# Exploring an antibody interface with a DUF6894 protein

The target is a DUF6894 domain-containing protein from Pseudomonadota. The site of interest spans a loop rich in acidic residues, one face of a helix and nearby hydrophobic strand residues.

Target sequence: MPLYFFDIYNDETTEDDNGIELADSEAALKRARAEAQNLAAESIREHGHLILDHRIVVRDGNGATIGEVRFDEAVEVRQSGGKSEPRRS

Starting antibody Fv: VH: EVQLVQSGPELKKPGASVKVSCKASGYSFSLYLINWVRQAPGQGLEWMGWIDPFDGKPTYADDFKGRFVFSLDTSVSTAYLQISSLKAEDTAVYYCERPYAPDNWGQGTLVTVSS VL: DIQVTQSPSSLSASVGDRVTITCITSTDVKNNLNWYQQKPGKVPKLLISGASKLRPGVPSRFSGSGSGTDFTLTISSLQPEDVATYYCLQHDSSSWTFGQGTKVEIK

Structure prediction before any mutation:
Amino acid sequence: MPLYFFDIYNDETTEDDNGIELADSEAALKRARAEAQNLAAESIREHGHLILDHRIVVRDGNGATIGEVRFDEAVEVRQSGGKSEPRRS
Amino acid sequence: EVQLVQSGPELKKPGASVKVSCKASGYSFSLYLINWVRQAPGQGLEWMGWIDPFDGKPTYADDFKGRFVFSLDTSVSTAYLQISSLKAEDTAVYYCERPYAPDNWGQGTLVTVSS
Amino acid sequence: DIQVTQSPSSLSASVGDRVTITCITSTDVKNNLNWYQQKPGKVPKLLISGASKLRPGVPSRFSGSGSGTDFTLTISSLQPEDVATYYCLQHDSSSWTFGQGTKVEIK
């Protein structure tokens, strides 16, 4: 299975030096989305903020970026009485 | 700050079992693998395998398929290594490690197996 | 599966000497090779990742080079605090392998 790397850009920068094997890029992006949701919740609990351009960047085994998951993409942010707006990576 | 805190040293007789714990803090437990690494006295590092907290699935190095079991309790961000049917050659320091940058190692757990 | 041969197994050098340690892998691991330092009685510490990326806080006298199957750790000017055992680790898939280690001592 291909090797994927997850770099985290939040209040710190955490570069993934070892990676993990996953079935494909879709599995890697799904994992990144689930973890971005978790990190967003932690940021609110521990620091009282949500910084919407915090993100996880997924790289493949050749070092190519295959995608990113921004916190504003991983969570839905709405104002009262408004419709949600889709977020893009 | 990332920390991995392991349970204390164990003295066991051959044939017994041991369970080493590794409590993680300071990072998202579900995103990163937990490696287990063995170091027998005076010897080098041996990669034993990992467990993936995302789905709970372990991967074992060939020499560690059998008596060695990795497990998790994600509610307390803790990984476990269980060794059954202990043998004298299982005497070693056992490390848990988060492999991503920056890497972080537990302090190690000495397991001594002697009659 | 992937074999890692680290050499030498030990060396003794003087303060200020250039020290070179090699790792050879049985198959192409690209840049998926790390170098670790373990001082006596301490836990291992990552020095270099991705074959050549020096980790924050690691002295610049340490460097890594190579790709594919042949990798080198260099200490440009050995210091007394560099007495340790050094290990490479290949991590190019679900089959990770440490080298046997190189013990570095001061004459």

All structures and outcomes here are computed, and only experiments could confirm them. Residues are numbered sequentially along each chain, without an antibody numbering scheme. Each design is made from the best one so far, called the reference, and compared with it. The first reference is the starting Fv, which cannot be placed reliably on the target.

## Design 1

Q: What does heavy-chain L31Y+P99N+Y100N, spanning the binding loops CDR-H1 and CDR-H3, do?

A: Predicted affinity falls. The changes add an aromatic ring to CDR-H1 and replace a rigid proline and a tyrosine in CDR-H3 with polar asparagines. Neither antibody has a dependable pose, so contacts cannot explain the loss. The starting Fv remains the reference.

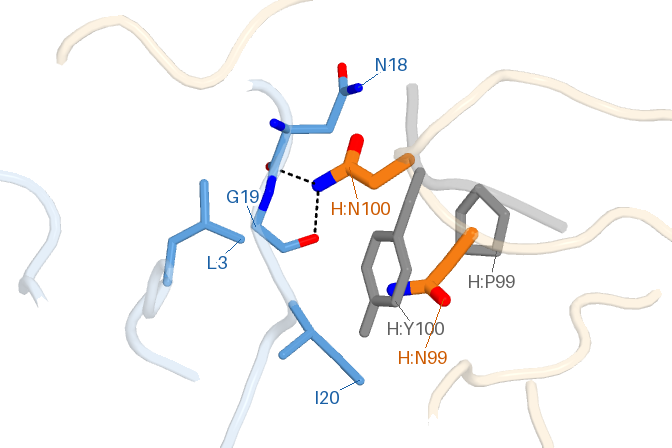
Heavy-chain P99N+Y100N near target Leu3, Asn18, Gly19 and Ile20, with the old binder laid onto the new pose (old side chains gray, new orange, target blue). Here and below, any dashes link polar atoms that lie close in one sampled model; the text counts only contacts that most of the models share.

## Design 2

Q: How does heavy-chain F54V, in CDR-H2, fare?

A: It is predicted to bind worse and is dropped. Valine is still hydrophobic but offers less surface than phenylalanine. With the binding geometry uncertain before and after, no particular contact can be blamed.

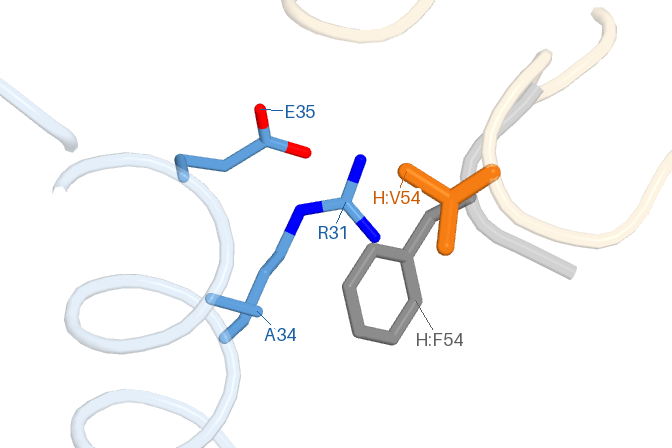
Heavy-chain F54V beside target Arg31, Ala34 and Glu35.

## Design 3

Q: What follows from light-chain S93G+S94G+W96F, all in CDR-L3?

A: The modelled interaction gets stronger, and this design becomes the reference. The antibody now has a defined pose, yet none of the new residues touches the target consistently. Flexible glycines and a smaller aromatic ring may help indirectly by letting neighbouring loops settle, but their contributions cannot be separated.

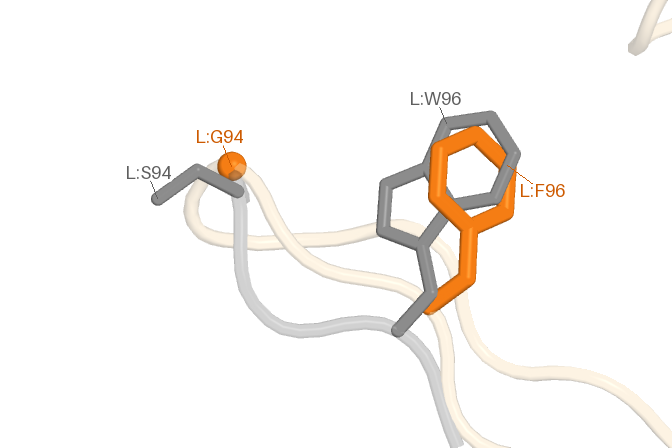
Light-chain S94G+W96F, with the old binder laid onto the new pose and no target residue near enough to draw.

## Design 4

Q: Does heavy-chain A101M, in CDR-H3, alter predicted binding?

A: The change is predicted to be harmless but brings no clear gain, so alanine stays. Both residues make a backbone-to-backbone hydrogen bond with target Asn18. That bond needs no side-chain atoms, which may explain why the longer methionine makes little difference.

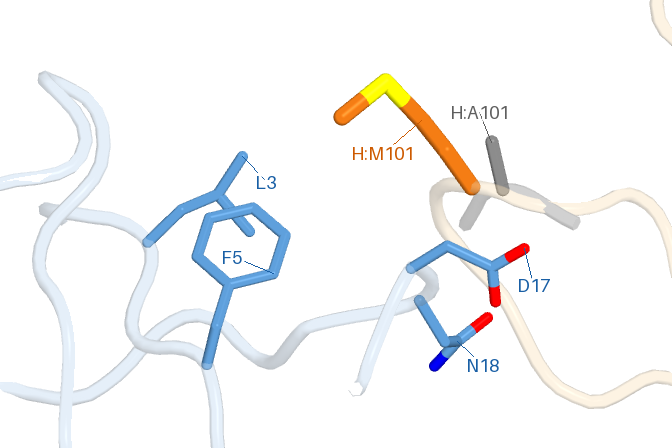
Heavy-chain A101M with target Leu3, Phe5, Asp17 and Asn18.

## Design 5

Q: What is the effect of heavy-chain P102A, the next position in CDR-H3?

A: Predicted affinity rises sharply, and the change is carried forward. Proline rests against target Asp17. Alanine keeps that contact, also touches target Asn18 and hydrogen-bonds to it through the backbone. Unlike proline, alanine has a backbone NH to donate, a plausible source of the gain. Heavy-chain Ala101 also settles against Asn18, although heavy-chain Tyr100 loses a hydrogen bond to target Glu21.

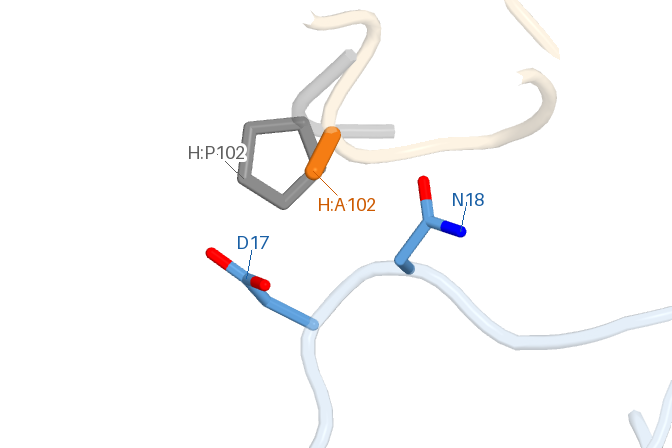
Heavy-chain P102A next to target Asp17 and Asn18.

## Design 6

Q: What happens when heavy-chain L31R+Y100R is combined with light-chain D92E, in CDR-L3?

A: The design is predicted to bind far worse and is discarded. In the reference, heavy-chain Leu31 lies against target Phe6 and Glu35, heavy-chain Tyr100 covers target Leu3, Asn18, Ile20 and Glu21, and light-chain Asp92 only grazes target Met1. The variant has no reliable pose. Charged arginines probably suit these partly hydrophobic patches poorly, though no change is tested alone.

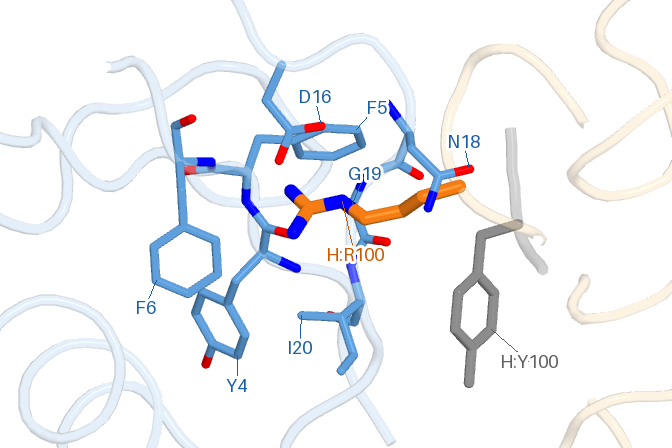
Heavy-chain Y100R, laid onto the earlier pose, near target residues including Phe6, Asn18 and Ile20.

## Design 7

Q: How does the interface respond to heavy-chain P99S, in CDR-H3?

A: The modelled interaction gets weaker, so proline is retained. Its backbone hydrogen-bonds to target Asn18, which serine scarcely reaches. Asn18 also loses packing from heavy-chain Tyr100 and hydrogen bonds from the heavy-chain Ala101 backbone. At this position, proline's rigidity may hold the loop in a shape that fits the target.

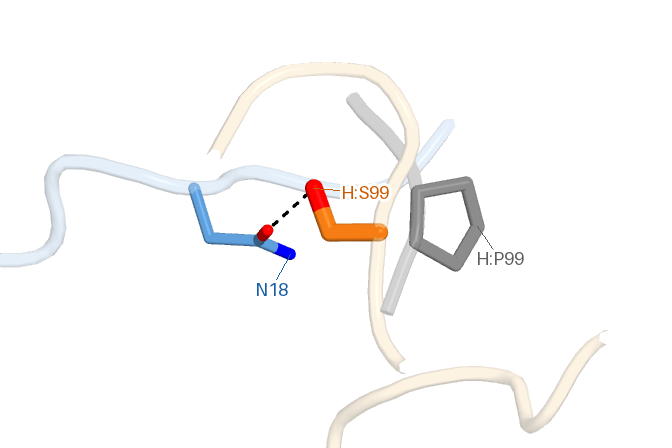
Heavy-chain P99S beside target Asn18.

## Design 8

Q: What does heavy-chain L31W do in CDR-H1?

A: It is expected to reduce affinity greatly and is not kept. Tryptophan preserves leucine's packing with target Phe6 and Glu35 and its backbone hydrogen bond to target Arg31, while also reaching target Ile8 and Ile56. Heavy-chain Ser30 and Phe54 gain contacts, but heavy-chain Ser28 loses its hydrogen bond to Glu35. These contacts do not readily explain so large a loss; the bulky ring may strain the fit.

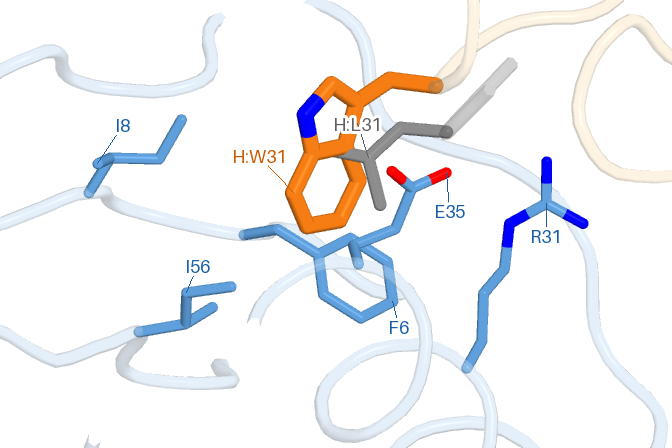
Heavy-chain L31W among target Phe6, Ile8, Arg31, Glu35 and Ile56.

## Design 9

Q: What comes of heavy-chain D103S, near the end of CDR-H3?

A: This design is predicted to bind better and becomes the reference. Aspartate only brushes target Asn18, whereas serine's backbone hydrogen-bonds to it. Light-chain Arg55 gains a salt bridge with target Asp17, and the heavy-chain Ser30 backbone bonds to target Arg31. Removing a negative charge may ease the approach to the acidic target loop.

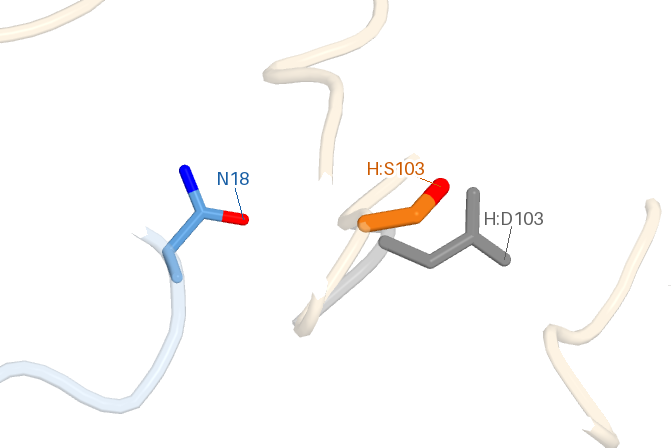
Heavy-chain D103S alongside target Asn18.

## Design 10

Q: At the same position, how does heavy-chain S103R compare?

A: Predicted affinity falls, and serine stays. Arginine loses the backbone hydrogen bond to target Asn18. Heavy-chain Tyr32 gains contact with Asn18, but heavy-chain Tyr100 loses packing against it and target Gly19, and the salt bridge from light-chain Arg55 to target Asp17 disappears. Since serine outperforms both aspartate and arginine, a small, neutral residue seems to fit best.

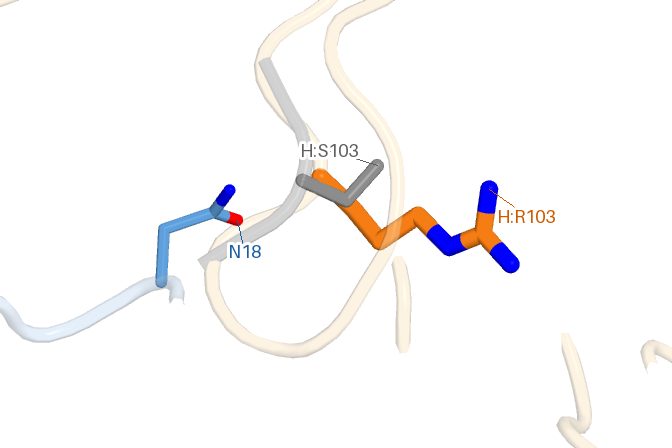
Heavy-chain S103R alongside target Asn18.

## Design 11

Q: What is the outcome of heavy-chain L31K, in CDR-H1?

A: The modelled interaction gets much weaker, leaving the reference unchanged. Lysine retains leucine's contacts with target Phe6, Arg31 and Glu35 and adds a hydrogen bond to the Phe6 backbone. Heavy-chain Ser28 trades packing against Glu35 for a hydrogen bond to target Asn38. The contacts alone do not account for the drop. Partly burying a charge may be costly, and together with tryptophan, this suggests a preference for a compact hydrophobic side chain.

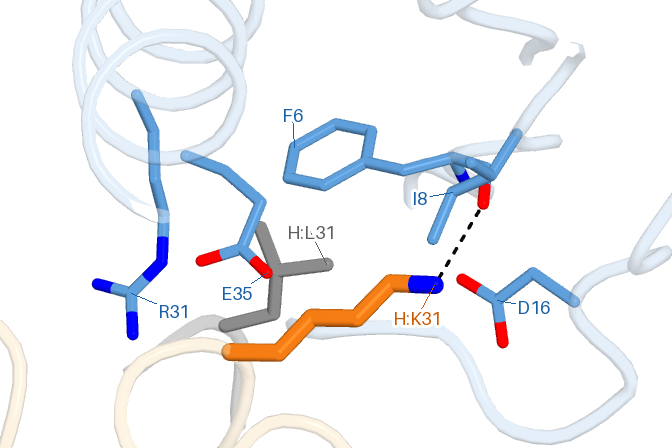
Heavy-chain L31K among target Phe6, Ile8, Asp16, Arg31 and Glu35.

## Design 12

Q: How does heavy-chain D52V, in CDR-H2, affect the prediction?

A: It is predicted to be very harmful and is set aside. Aspartate forms a salt bridge with target Arg31, while valine makes only glancing contact. Despite new contacts nearby, heavy-chain Ser30 loses its backbone bond to Arg31, and heavy-chain Leu33 loses packing with target Ile20. Depriving the arginine of its charge partner is the likely cost.

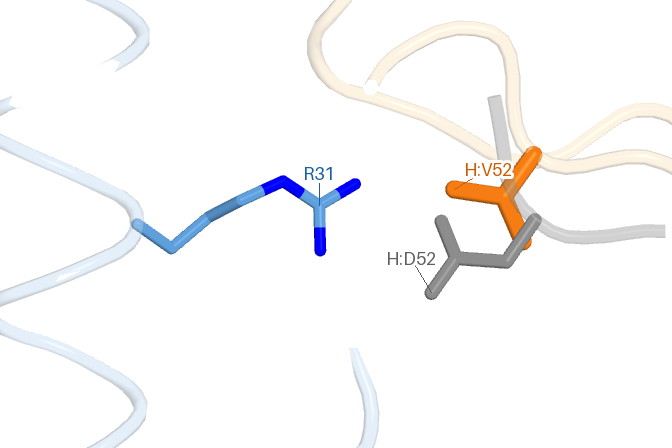
Heavy-chain D52V next to target Arg31.

## Design 13

Q: What results from heavy-chain S28R+Y32W, in CDR-H1, together with light-chain R55G, in CDR-L2?

A: The combination is expected to reduce affinity, so the reference stands. Where serine hydrogen-bonds to target Glu35, heavy-chain Arg28 forms salt bridges with target Glu35 and Glu42 and touches target Ile8 and Leu39. Heavy-chain Trp32 lacks tyrosine's hydrogen bond to target Asp16, bonding instead to the target Gly19 backbone. Light-chain Gly55 cannot maintain the salt bridge to target Asp17. Losses at the acidic loop may outweigh gains at the helix, but the individual effects are unknown.

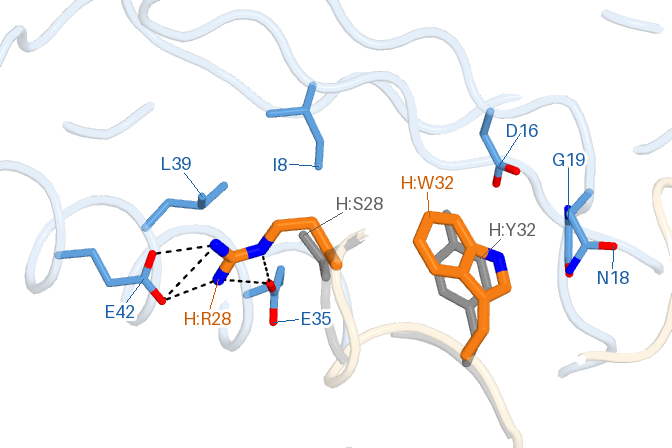
Heavy-chain S28R+Y32W with target residues including Asp16, Gly19, Glu35 and Glu42.

## Design 14

Q: How does heavy-chain S28L+Y100F+A101V, across CDR-H1 and CDR-H3, perform?

A: Predicted affinity falls steeply, and none of the changes is kept. Heavy-chain Leu28 touches target Ile8 and Leu39 but gives up serine's hydrogen bond to target Glu35. Heavy-chain Phe100 loses tyrosine's contacts with target Asn18 and Gly19, while heavy-chain Val101 keeps its backbone bonds and reaches target Phe5. Target Asp17 loses its contacts with heavy-chain Ala102 and light-chain Arg55. For the set as a whole, extra hydrophobic surface appears a poor substitute for polar interactions.

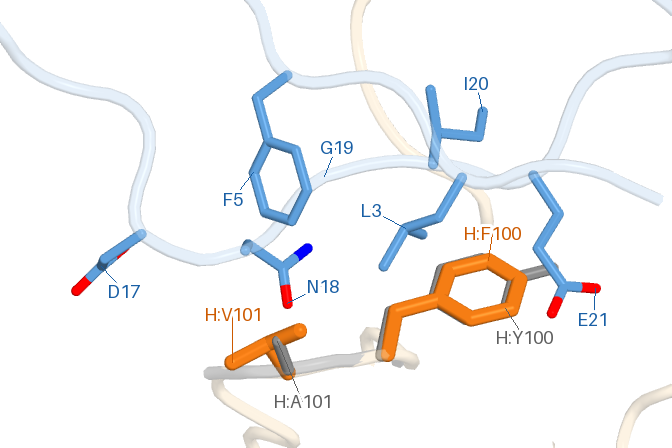
Heavy-chain Y100F+A101V near target Leu3, Phe5 and Asp17 through Glu21.

## Design 15

Q: What does heavy-chain R98S+Y100I+A102Y do to the fit of CDR-H3?

A: The design is predicted to bind much worse and is not adopted. Heavy-chain Ser98 loses arginine's packing with target Asn18, and heavy-chain Ile100 touches target Thr14 in place of tyrosine's broad patch. Heavy-chain Tyr102 directs its backbone hydrogen bond to target Asp17 instead of Asn18. The antibody shifts, rearranging CDR-H1 contacts too. Together, the changes probably dismantle the fit around Asn18.

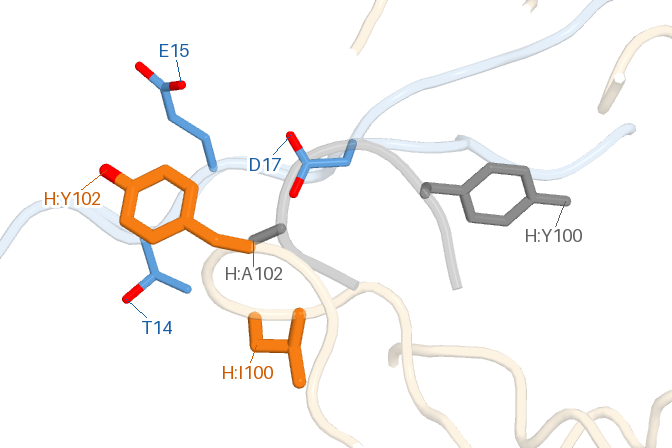
Heavy-chain Y100I+A102Y near target Thr14, Glu15 and Asp17, with the old binder laid onto the new pose.

## What this target wants

Design 9 is the best overall and is predicted to bind far better than the starting Fv, with a confidently modelled interface. It carries light-chain S93G+S94G+W96F and heavy-chain P102A+D103S.

Final antibody Fv: VH: EVQLVQSGPELKKPGASVKVSCKASGYSFSLYLINWVRQAPGQGLEWMGWIDPFDGKPTYADDFKGRFVFSLDTSVSTAYLQISSLKAEDTAVYYCERPYAASNWGQGTLVTVSS VL: DIQVTQSPSSLSASVGDRVTITCITSTDVKNNLNWYQQKPGKVPKLLISGASKLRPGVPSRFSGSGSGTDFTLTISSLQPEDVATYYCLQHDGGSFTFGQGTKVEIK

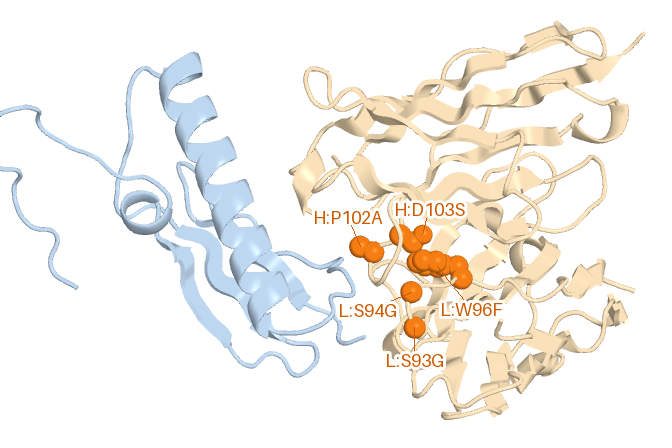
The final complex, with the target pale blue, the binder pale orange and side chains that differ from the start as orange spheres.

The predictions favor a CDR-H3 that presents its backbone to target Asn18. On the heavy chain, that means rigid Pro99, small Ala102 and small, neutral Ser103, with Arg98 and aromatic Tyr100 providing packing. Position 101 tolerates alanine or methionine.

At the target helix, they favor compact, hydrophobic heavy-chain Leu31 and acidic heavy-chain Asp52 opposite target Arg31, with aromatic heavy-chain Phe54 lying against target Arg31 and Ala34. Polar links complete the modelled interface: heavy-chain Ser28 and Tyr32 reach target Glu35 and Asp16, and light-chain Arg55 and His91 reach target Asp17 and Glu21, although none is tested alone. The CDR-L3 changes are supported only as a group.

The predictions argue against bulk or charge at heavy-chain position 31, charge at 103, proline at 102, and removal of Pro99 or Asp52. Every design that replaces heavy-chain Tyr100 also fares worse, though always alongside other changes. Added contacts alone do not ensure higher predicted affinity, so the safer course is to preserve the fit around target Asn18 and Arg31.